# Shaping a helical minibinder against PurS

The target is PurS from Verrucomicrobiota, a subunit of phosphoribosylformylglycinamidine synthase, an enzyme of purine biosynthesis. The site consists mainly of one helix and nearby loops.

Target sequence: MKAKVIVMPKAAVLDPQGNAVRDAMQHLGMPEVRSVRIGKYMEIDIEGQNGELESRLHRLCRDLLSNPVIEDYELQKRESGKQEQSKTNTKTKPKRKTNQ

Starting binder, 74 residues: SRAMERFLRILADFSILLFVMREVFGMSDEEMDELMRELMEIAETIEDDEELYRRAAEILQRWLLRAKRAAEAQ

Here is the predicted structure of the unmutated complex.
């Protein structure tokens, strides 16, 4: 199974890292920059594919790969020759192809 | 230790910010050491993770503004 994980700062939380990059870009000659948000993108290659593996992956996305206090994650999974998406915020039902 | 793990988590979460303060706005090694001590202090003393990370973000934003102002005054 190949999984893609996108981690982004929560929109409602103070983001000094994005502010720092905005300020740096303005300082270095782009005063037009209004905002910057910086995330993490990971491609993870996992042997096998089943629901228990996916549950463990979600736990690691929450507890290791992101900081759930200040960040949200999105997990996109790919079975053999197909791409599935499941959204961050595990309160919603996982769906193969919809929502965040 | 738990405090060390939380401290390292903060550093990882804000690594680009730390780079910008040092390399773009010229924060000194001494100023960086003081910031590291502040972050380690809260990692040791604040029990609640939500409070810890919010406080870390506030500390880092304050230091960014200091570094930016110092660089602009040069």
């Amino acid at each position: 199974m190949k999984a893609k994980v996108i981690v982004m700062p929560k929109a409602a939380v103070l983001d000094p890292q994005g502010n720092a990059v905005r300020d740096a870009m303005q300082h270095l000659g782009m005063p037009e920059v209004r905002s910057v948000r910086i995330g993490k993108y990971m491609e993870i290659d996992i042997e096998g594919q089943n629901g228990e593996l996916e549950s463990r992956l979600h736990r690691l996305c929450r507890d290791l790969l992101s900081n759930p206090v200040i960040e949200d994650y999105e997990l996109q999974k790919r079975e053999s020759g197909k791409q599935e998406q499941s959204k961050t915020n595990t309160k919603t039902k996982p769906k193969r192809k919809t929502n965040q | 230790s738990r405090a060390m793990e939380r401290f390292l988590r903060i550093l990882a979460d804000f690594s680009i910010l730390l780079f910008v303060m040092r390399e773009v706005f010229g924060m000194s090694d001494e100023e960086m050491d003081e910031l590291m001590r502040e972050l380690m202090e809260i990692a040791e003393t604040i029990e609640d993770d939500e409070e810890l990370y919010r406080r870390a973000a506030e500390i880092l934003q304050r230091w960014l503004l200091r570094a930016k102002r110092a660089a602009e005054a040069q």

The target helix presents small nonpolar side chains (P16, A20, A24) among polar ones (Q17, N19, D23, H27), and a neighboring loop adds N67, V69 and I70. The binder meets this surface with its first and third helices.

All structures and effects here come from a computer model's assessment of the interface, not from measurement. Each design is built from and compared with the reference, the best binder so far. Positions always refer to the binder.

## Around target Q17 and the adjoining loop

What happens with D to H at position 13 and I to H at position 16? The pair is predicted to weaken binding. In the starting binder, both residues make backbone hydrogen bonds to target Q17, while D13 also bonds to target N67 and I16 rests against target I38. Histidine rings may fit these spots poorly, but the model cannot place the variant reliably, so its contacts are unknown.

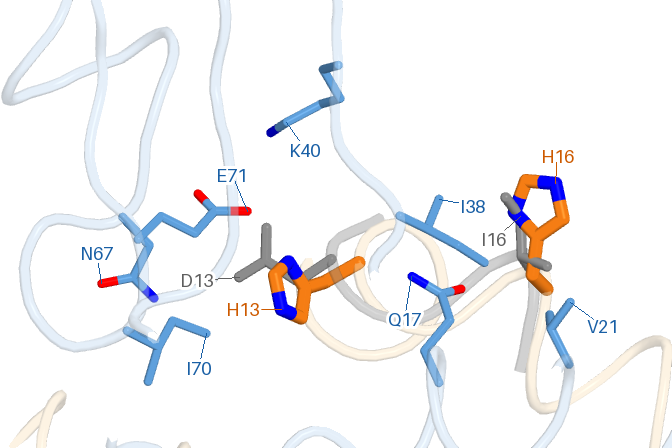
D to H at position 13 and I to H at position 16, with old side chains gray, new ones orange, and target residues, including Q17, I38 and N67, blue. Here and below, any dashes link polar atoms that lie close in one sampled model; a bond that most other predictions lack is treated as absent in the text.

How does I to Y at position 16 fare alongside Q to F at position 61? This design underperforms in silico and has no dependable bound structure. Binder Q61 donates or accepts a hydrogen bond at target N19, which a phenylalanine side chain cannot do, and tyrosine may be too large beside target I38.

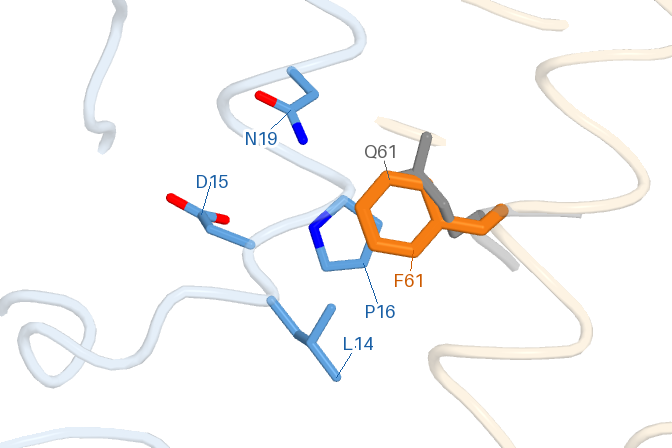
Q to F at position 61, near target L14, P16 and N19.

What about D to I at position 13 with V to A at position 20? Predicted affinity is lower. The new arrangement is uncertain, but isoleucine lacks the polar group that binder D13 offers target N67, and alanine would cover less of target A20 and A24 than valine does.

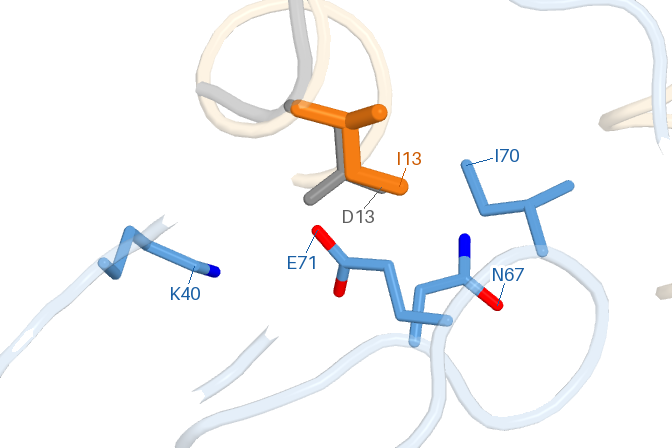
D to I at position 13, overlaid on the reference pose beside target N67, I70 and E71.

Does D to T at position 13, with L to F at position 64, change the picture? The combination is computed to be unfavorable. Binder L64 lies against target N19 and A20, where a rigid ring might crowd the helix, and threonine may not reproduce aspartate's bond to target N67. Without a trustworthy complex, both ideas remain inferences.

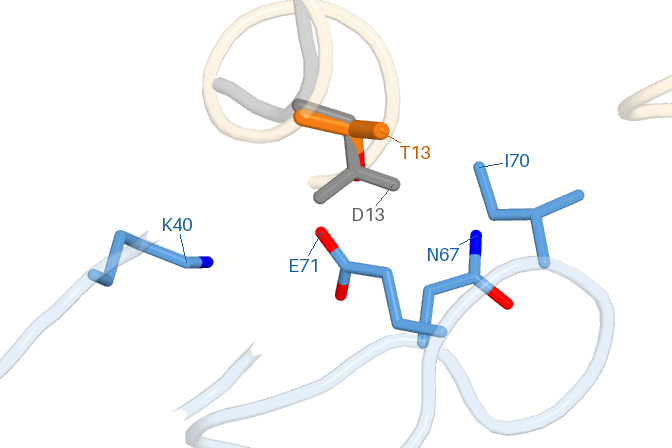
D to T at position 13, with target K40, N67 and I70.

What follows from R to E at position 9 and L to V at position 60? The variant is predicted to bind more weakly, and its placement is unresolved. Binder R9 hydrogen-bonds to the backbone of target S66, and binder L60 touches target P16. Either the charge reversal or the shorter reach toward the proline could be responsible.

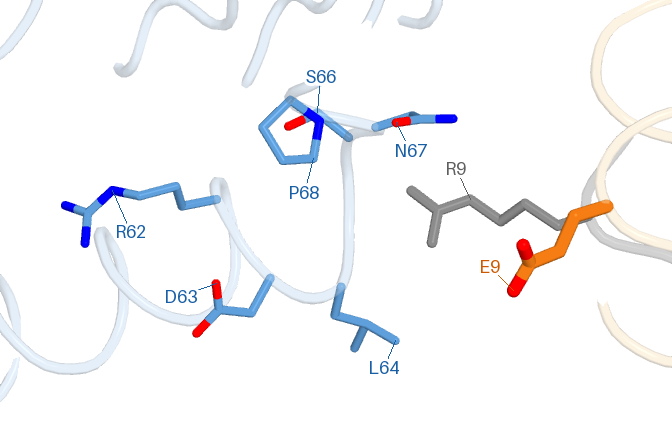
R to E at position 9, near target D63, S66 and N67.

## The two ends of the target helix

How does the site respond to F to Y at position 25 and L to N at position 64? Predicted affinity falls. In the reference, binder F25 leans on target D23 and H27, and binder L64 covers target N19 and A20. Both substitutions add polarity to packing surfaces, which may make burial costlier, though no reliable structure confirms this.

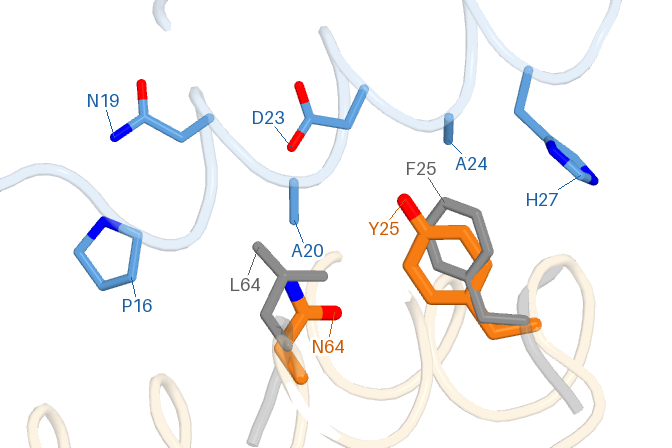
F to Y at position 25 and L to N at position 64, facing target N19, A20, D23 and H27.

Where does R to H at position 9, with V to F at position 24, leave the design? It underperforms in silico, without a clear docking arrangement. Binder V24 sits against target A24, and a phenyl ring could hold the helices apart there. The histidine's share cannot be separated out.

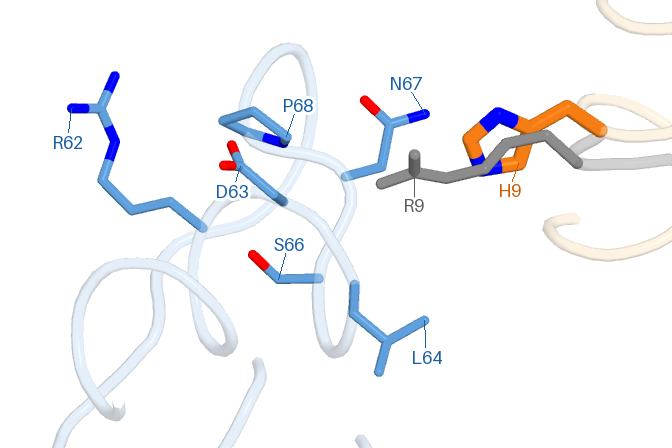
R to H at position 9, beside target S66, N67 and P68.

And R to T at position 9 with V to Y at position 24? These substitutions are also predicted to weaken binding. The contacts again cannot be determined, but the result fits a preference for something compact opposite target A24. Both aromatic variants also replace binder R9, so that reading is tentative.

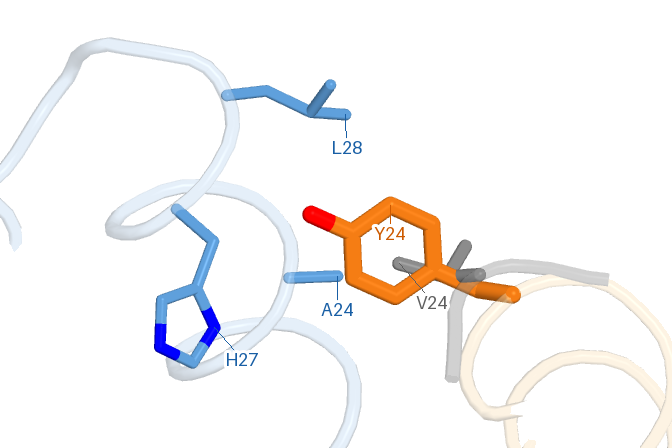
V to Y at position 24, opposite target A24, H27 and L28.

What is the effect of E to D at position 50 and A to R at position 57? It is computed to be unfavorable, and the starting binder remains the reference. Binder E50 contacts target V69, and binder A57 fits close against target P16. A long, charged arginine plausibly lacks room there, although the variant's geometry is too uncertain to tell.

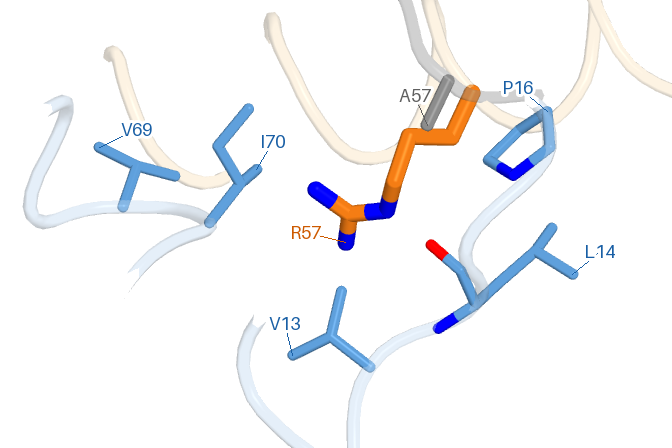
A to R at position 57, among target L14, P16 and V69.

How do F to I at position 14 and K to R at position 68 compare? The design outperforms in silico and becomes the reference. Binder R68 keeps lysine's salt bridge to target D23 and adds a hydrogen bond to target Q26, as its broad guanidinium group allows. Binder I14 gives up phenylalanine's packing on target P16 and I70 and only grazes target Q17.

Elsewhere, binder D13 trades its bond to target N67 for a salt bridge to target K40, binder Y53 reaches target I70, and binder Q61 shifts its packing from target P16 to N19. The arginine looks the likelier source of the gain, but no design isolates it.

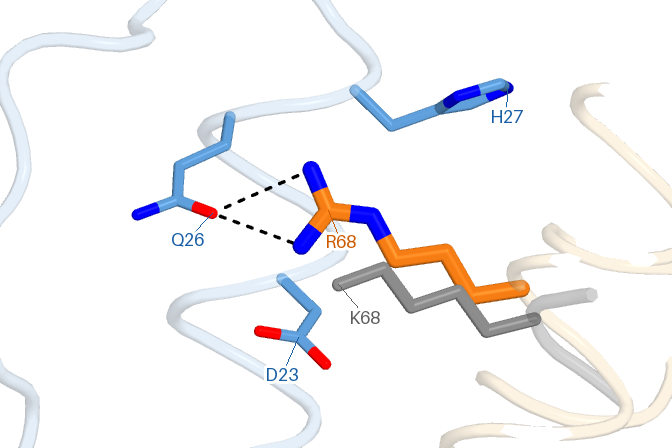
K to R at position 68, with target D23, Q26 and H27.

## The face formed by target P16, Q17 and N19

What do Q to H at position 61 and E to Q at position 72 bring? Predicted affinity is far lower, and no credible complex emerges. Binder E72 hardly reaches target H27, whereas binder Q61 packs against target L14 and N19 and hydrogen-bonds to the latter. Histidine may miss that geometry, although losing the charge at position 72 could also matter.

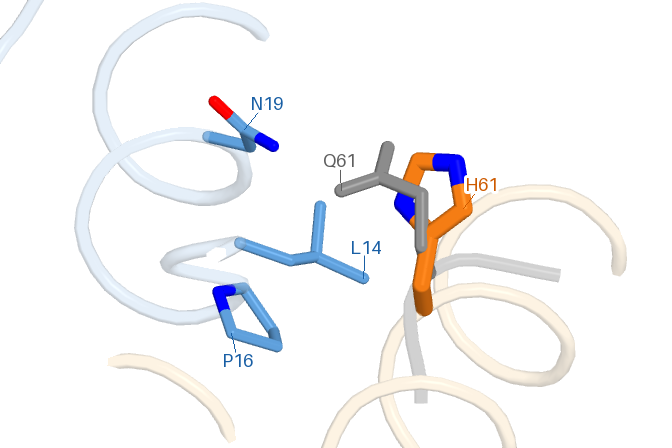
Q to H at position 61, next to target L14, P16 and N19.

What comes of I to Y at position 14 together with L to T at position 17? This design is predicted to bind much more tightly, and both substitutions carry forward into the reference. Binder Y14 restores aromatic packing on target P16. Binder T17 keeps leucine's contacts with target P16, Q17 and A20 while adding hydrogen bonds to that glutamine's backbone and side chain.

Threonine seems suited to this mixed surface, since it offers both a methyl group and a hydroxyl, though the credit belongs to the pair. Nearby, binder D13 leaves target K40 and returns to target N67 and I70, and binder S15 loses its backbone bond to target Q17.

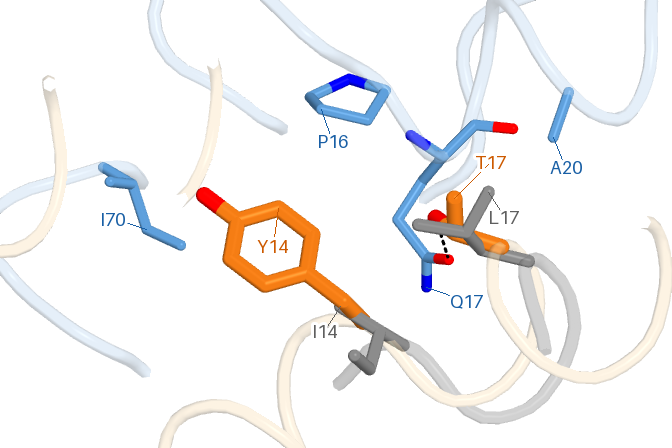
I to Y at position 14 and L to T at position 17, around target P16, Q17 and A20.

## The flanks of the central patch

How does the binder take S to R at position 15 and Y to R at position 53? The result is computed to be strongly unfavorable. In the reference, binder S15 only brushes target Q17, but binder Y53 hydrogen-bonds to target N67 and lies across target V69 and I70. Arginine is probably a poor substitute on that largely nonpolar patch, though the model gives no firm placement to inspect.

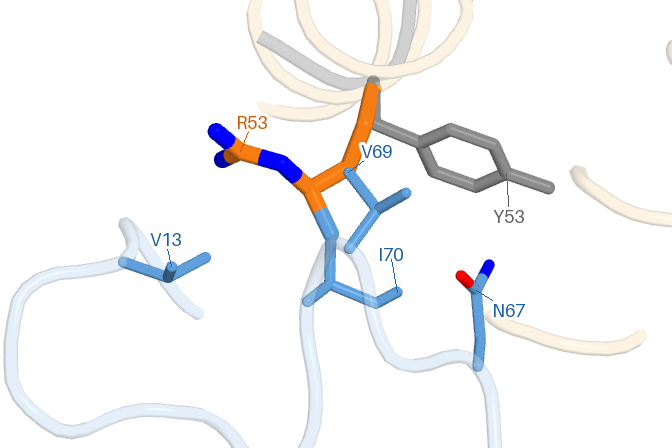
Y to R at position 53, by target N67, V69 and I70.

What if R to L at position 9 accompanies R to S at position 68? The variant is predicted to bind far more weakly. Binder L9 has no consistent partner, whereas arginine engaged target S66 and N67. Binder S68 scarcely reaches target D23 and loses both the salt bridge and the bond to target Q26. Polar links thus disappear at both ends of the interface, which probably explains the drop.

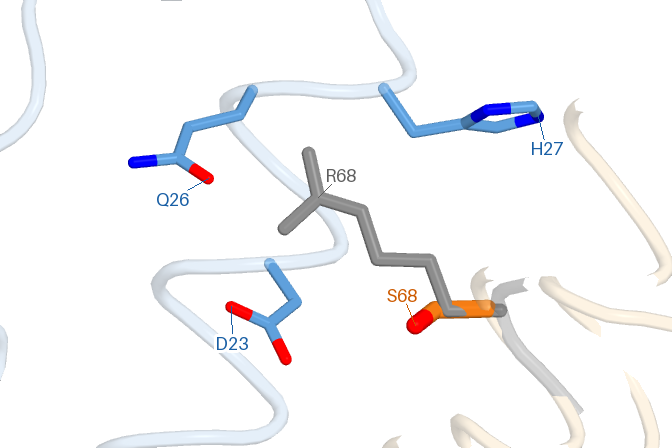
R to S at position 68, across from target D23 and Q26.

How do F to W at position 25 and R to H at position 68 play out? This design underperforms by a wide margin in silico. Binder W25 retains phenylalanine's contacts and adds target A24. Binder H68 still touches target D23, but without the salt bridge or the bond to target Q26.

Among other shifts, binder V24 loses contact with target L28, and binder Y53 loses its bond to target N67. The added packing apparently cannot offset these losses, and position 68 again comes under suspicion.

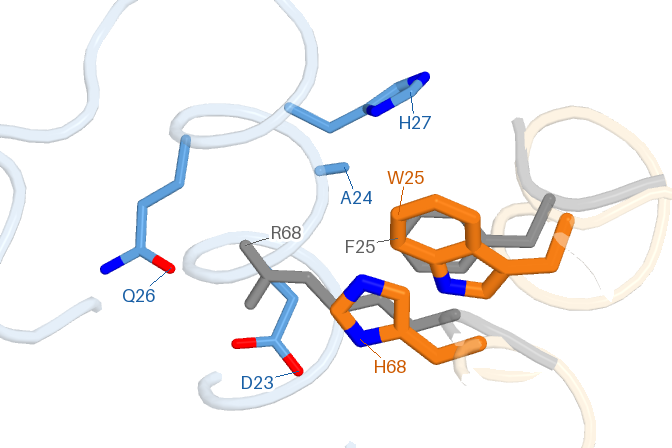
F to W at position 25 and R to H at position 68, along target D23, A24, Q26 and H27.

Which way do A to D at position 57 and Q to W at position 61 move the prediction? They are predicted to weaken binding greatly. Binder D57 touches target L14 and P16 as alanine did, but presses a charge against nonpolar groups, which is likely costly. Binder W61 keeps target L14 and loses target N19, and the bond from binder R9 to target S66 also disappears.

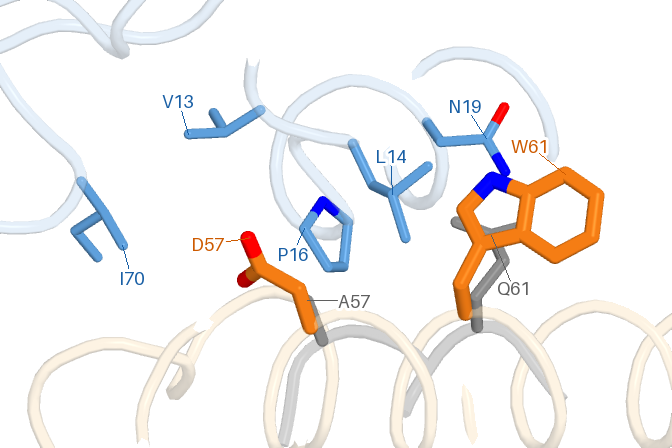
A to D at position 57 and Q to W at position 61, near target L14, P16 and N19.

What results from R to N at position 9 and S to D at position 15? Predicted affinity is higher, making this the reference. Binder N9 leaves target S66 and N67 and lightly touches R96 and T98 in the target's tail. Binder D15 hydrogen-bonds to target Q17, which serine barely reached.

Binder D13 also gains a salt bridge to target R96, and binder T17 a bond to the backbone of target P16. Both substitutions make the first helix more negative, which may suit the basic tail. Arginine at position 9 is evidently dispensable in this setting.

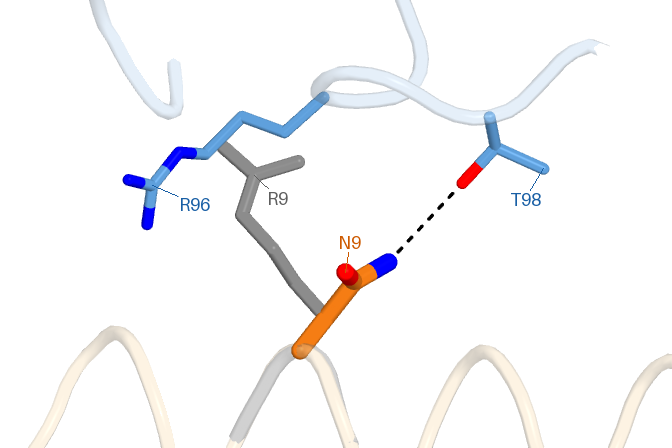
R to N at position 9, with the previous binder overlaid on the new pose near target R96 and T98.

## The interface as a whole

The best design overall carries N9, Y14, D15, T17 and R68. It is predicted to bind far more tightly than the starting binder, and its interface is modelled with confidence.

Final sequence: SRAMERFLNILADYDITLFVMREVFGMSDEEMDELMRELMEIAETIEDDEELYRRAAEILQRWLLRARRAAEAQ

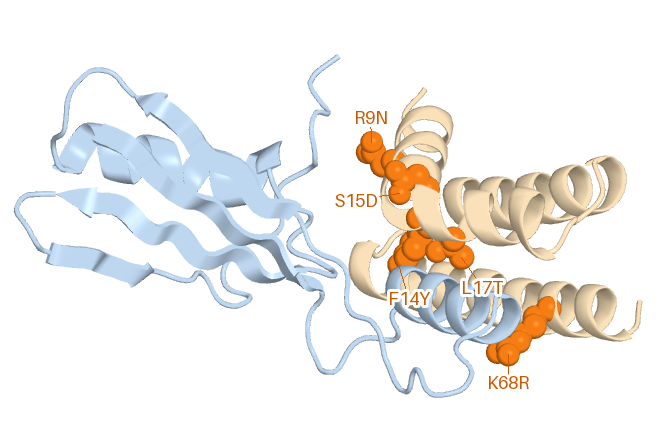
The final complex, with the target pale blue, the binder pale orange, and side chains that differ from the start shown as orange spheres.

Because the substitutions come in pairs, preferences at single positions are inferences. At the center, the predictions favor a hydrogen-bond network around target Q17, supplied by binder D15 and T17 and the backbone at positions 13, 16 and 17. They also favor surrounding target P16 with tyrosine at position 14, alanine at 57 and leucine at 60.

On the flanks, they favor aspartate at position 13 for target N67 and R96, and tyrosine at position 53 for target N67, V69 and I70. Glutamine at position 61 suits target N19, and arginine at position 68 suits target D23 and Q26. Aliphatic side chains at positions 16, 20, 24 and 64 complete the packing.

The predictions disfavor designs that put rings at positions 16, 24, 61 or 64, place charges at 53 or 57, or give up the salt bridge at 68. Overall, they point to snug nonpolar packing over the target's small residues, bordered by polar groups that each reach a specific partner.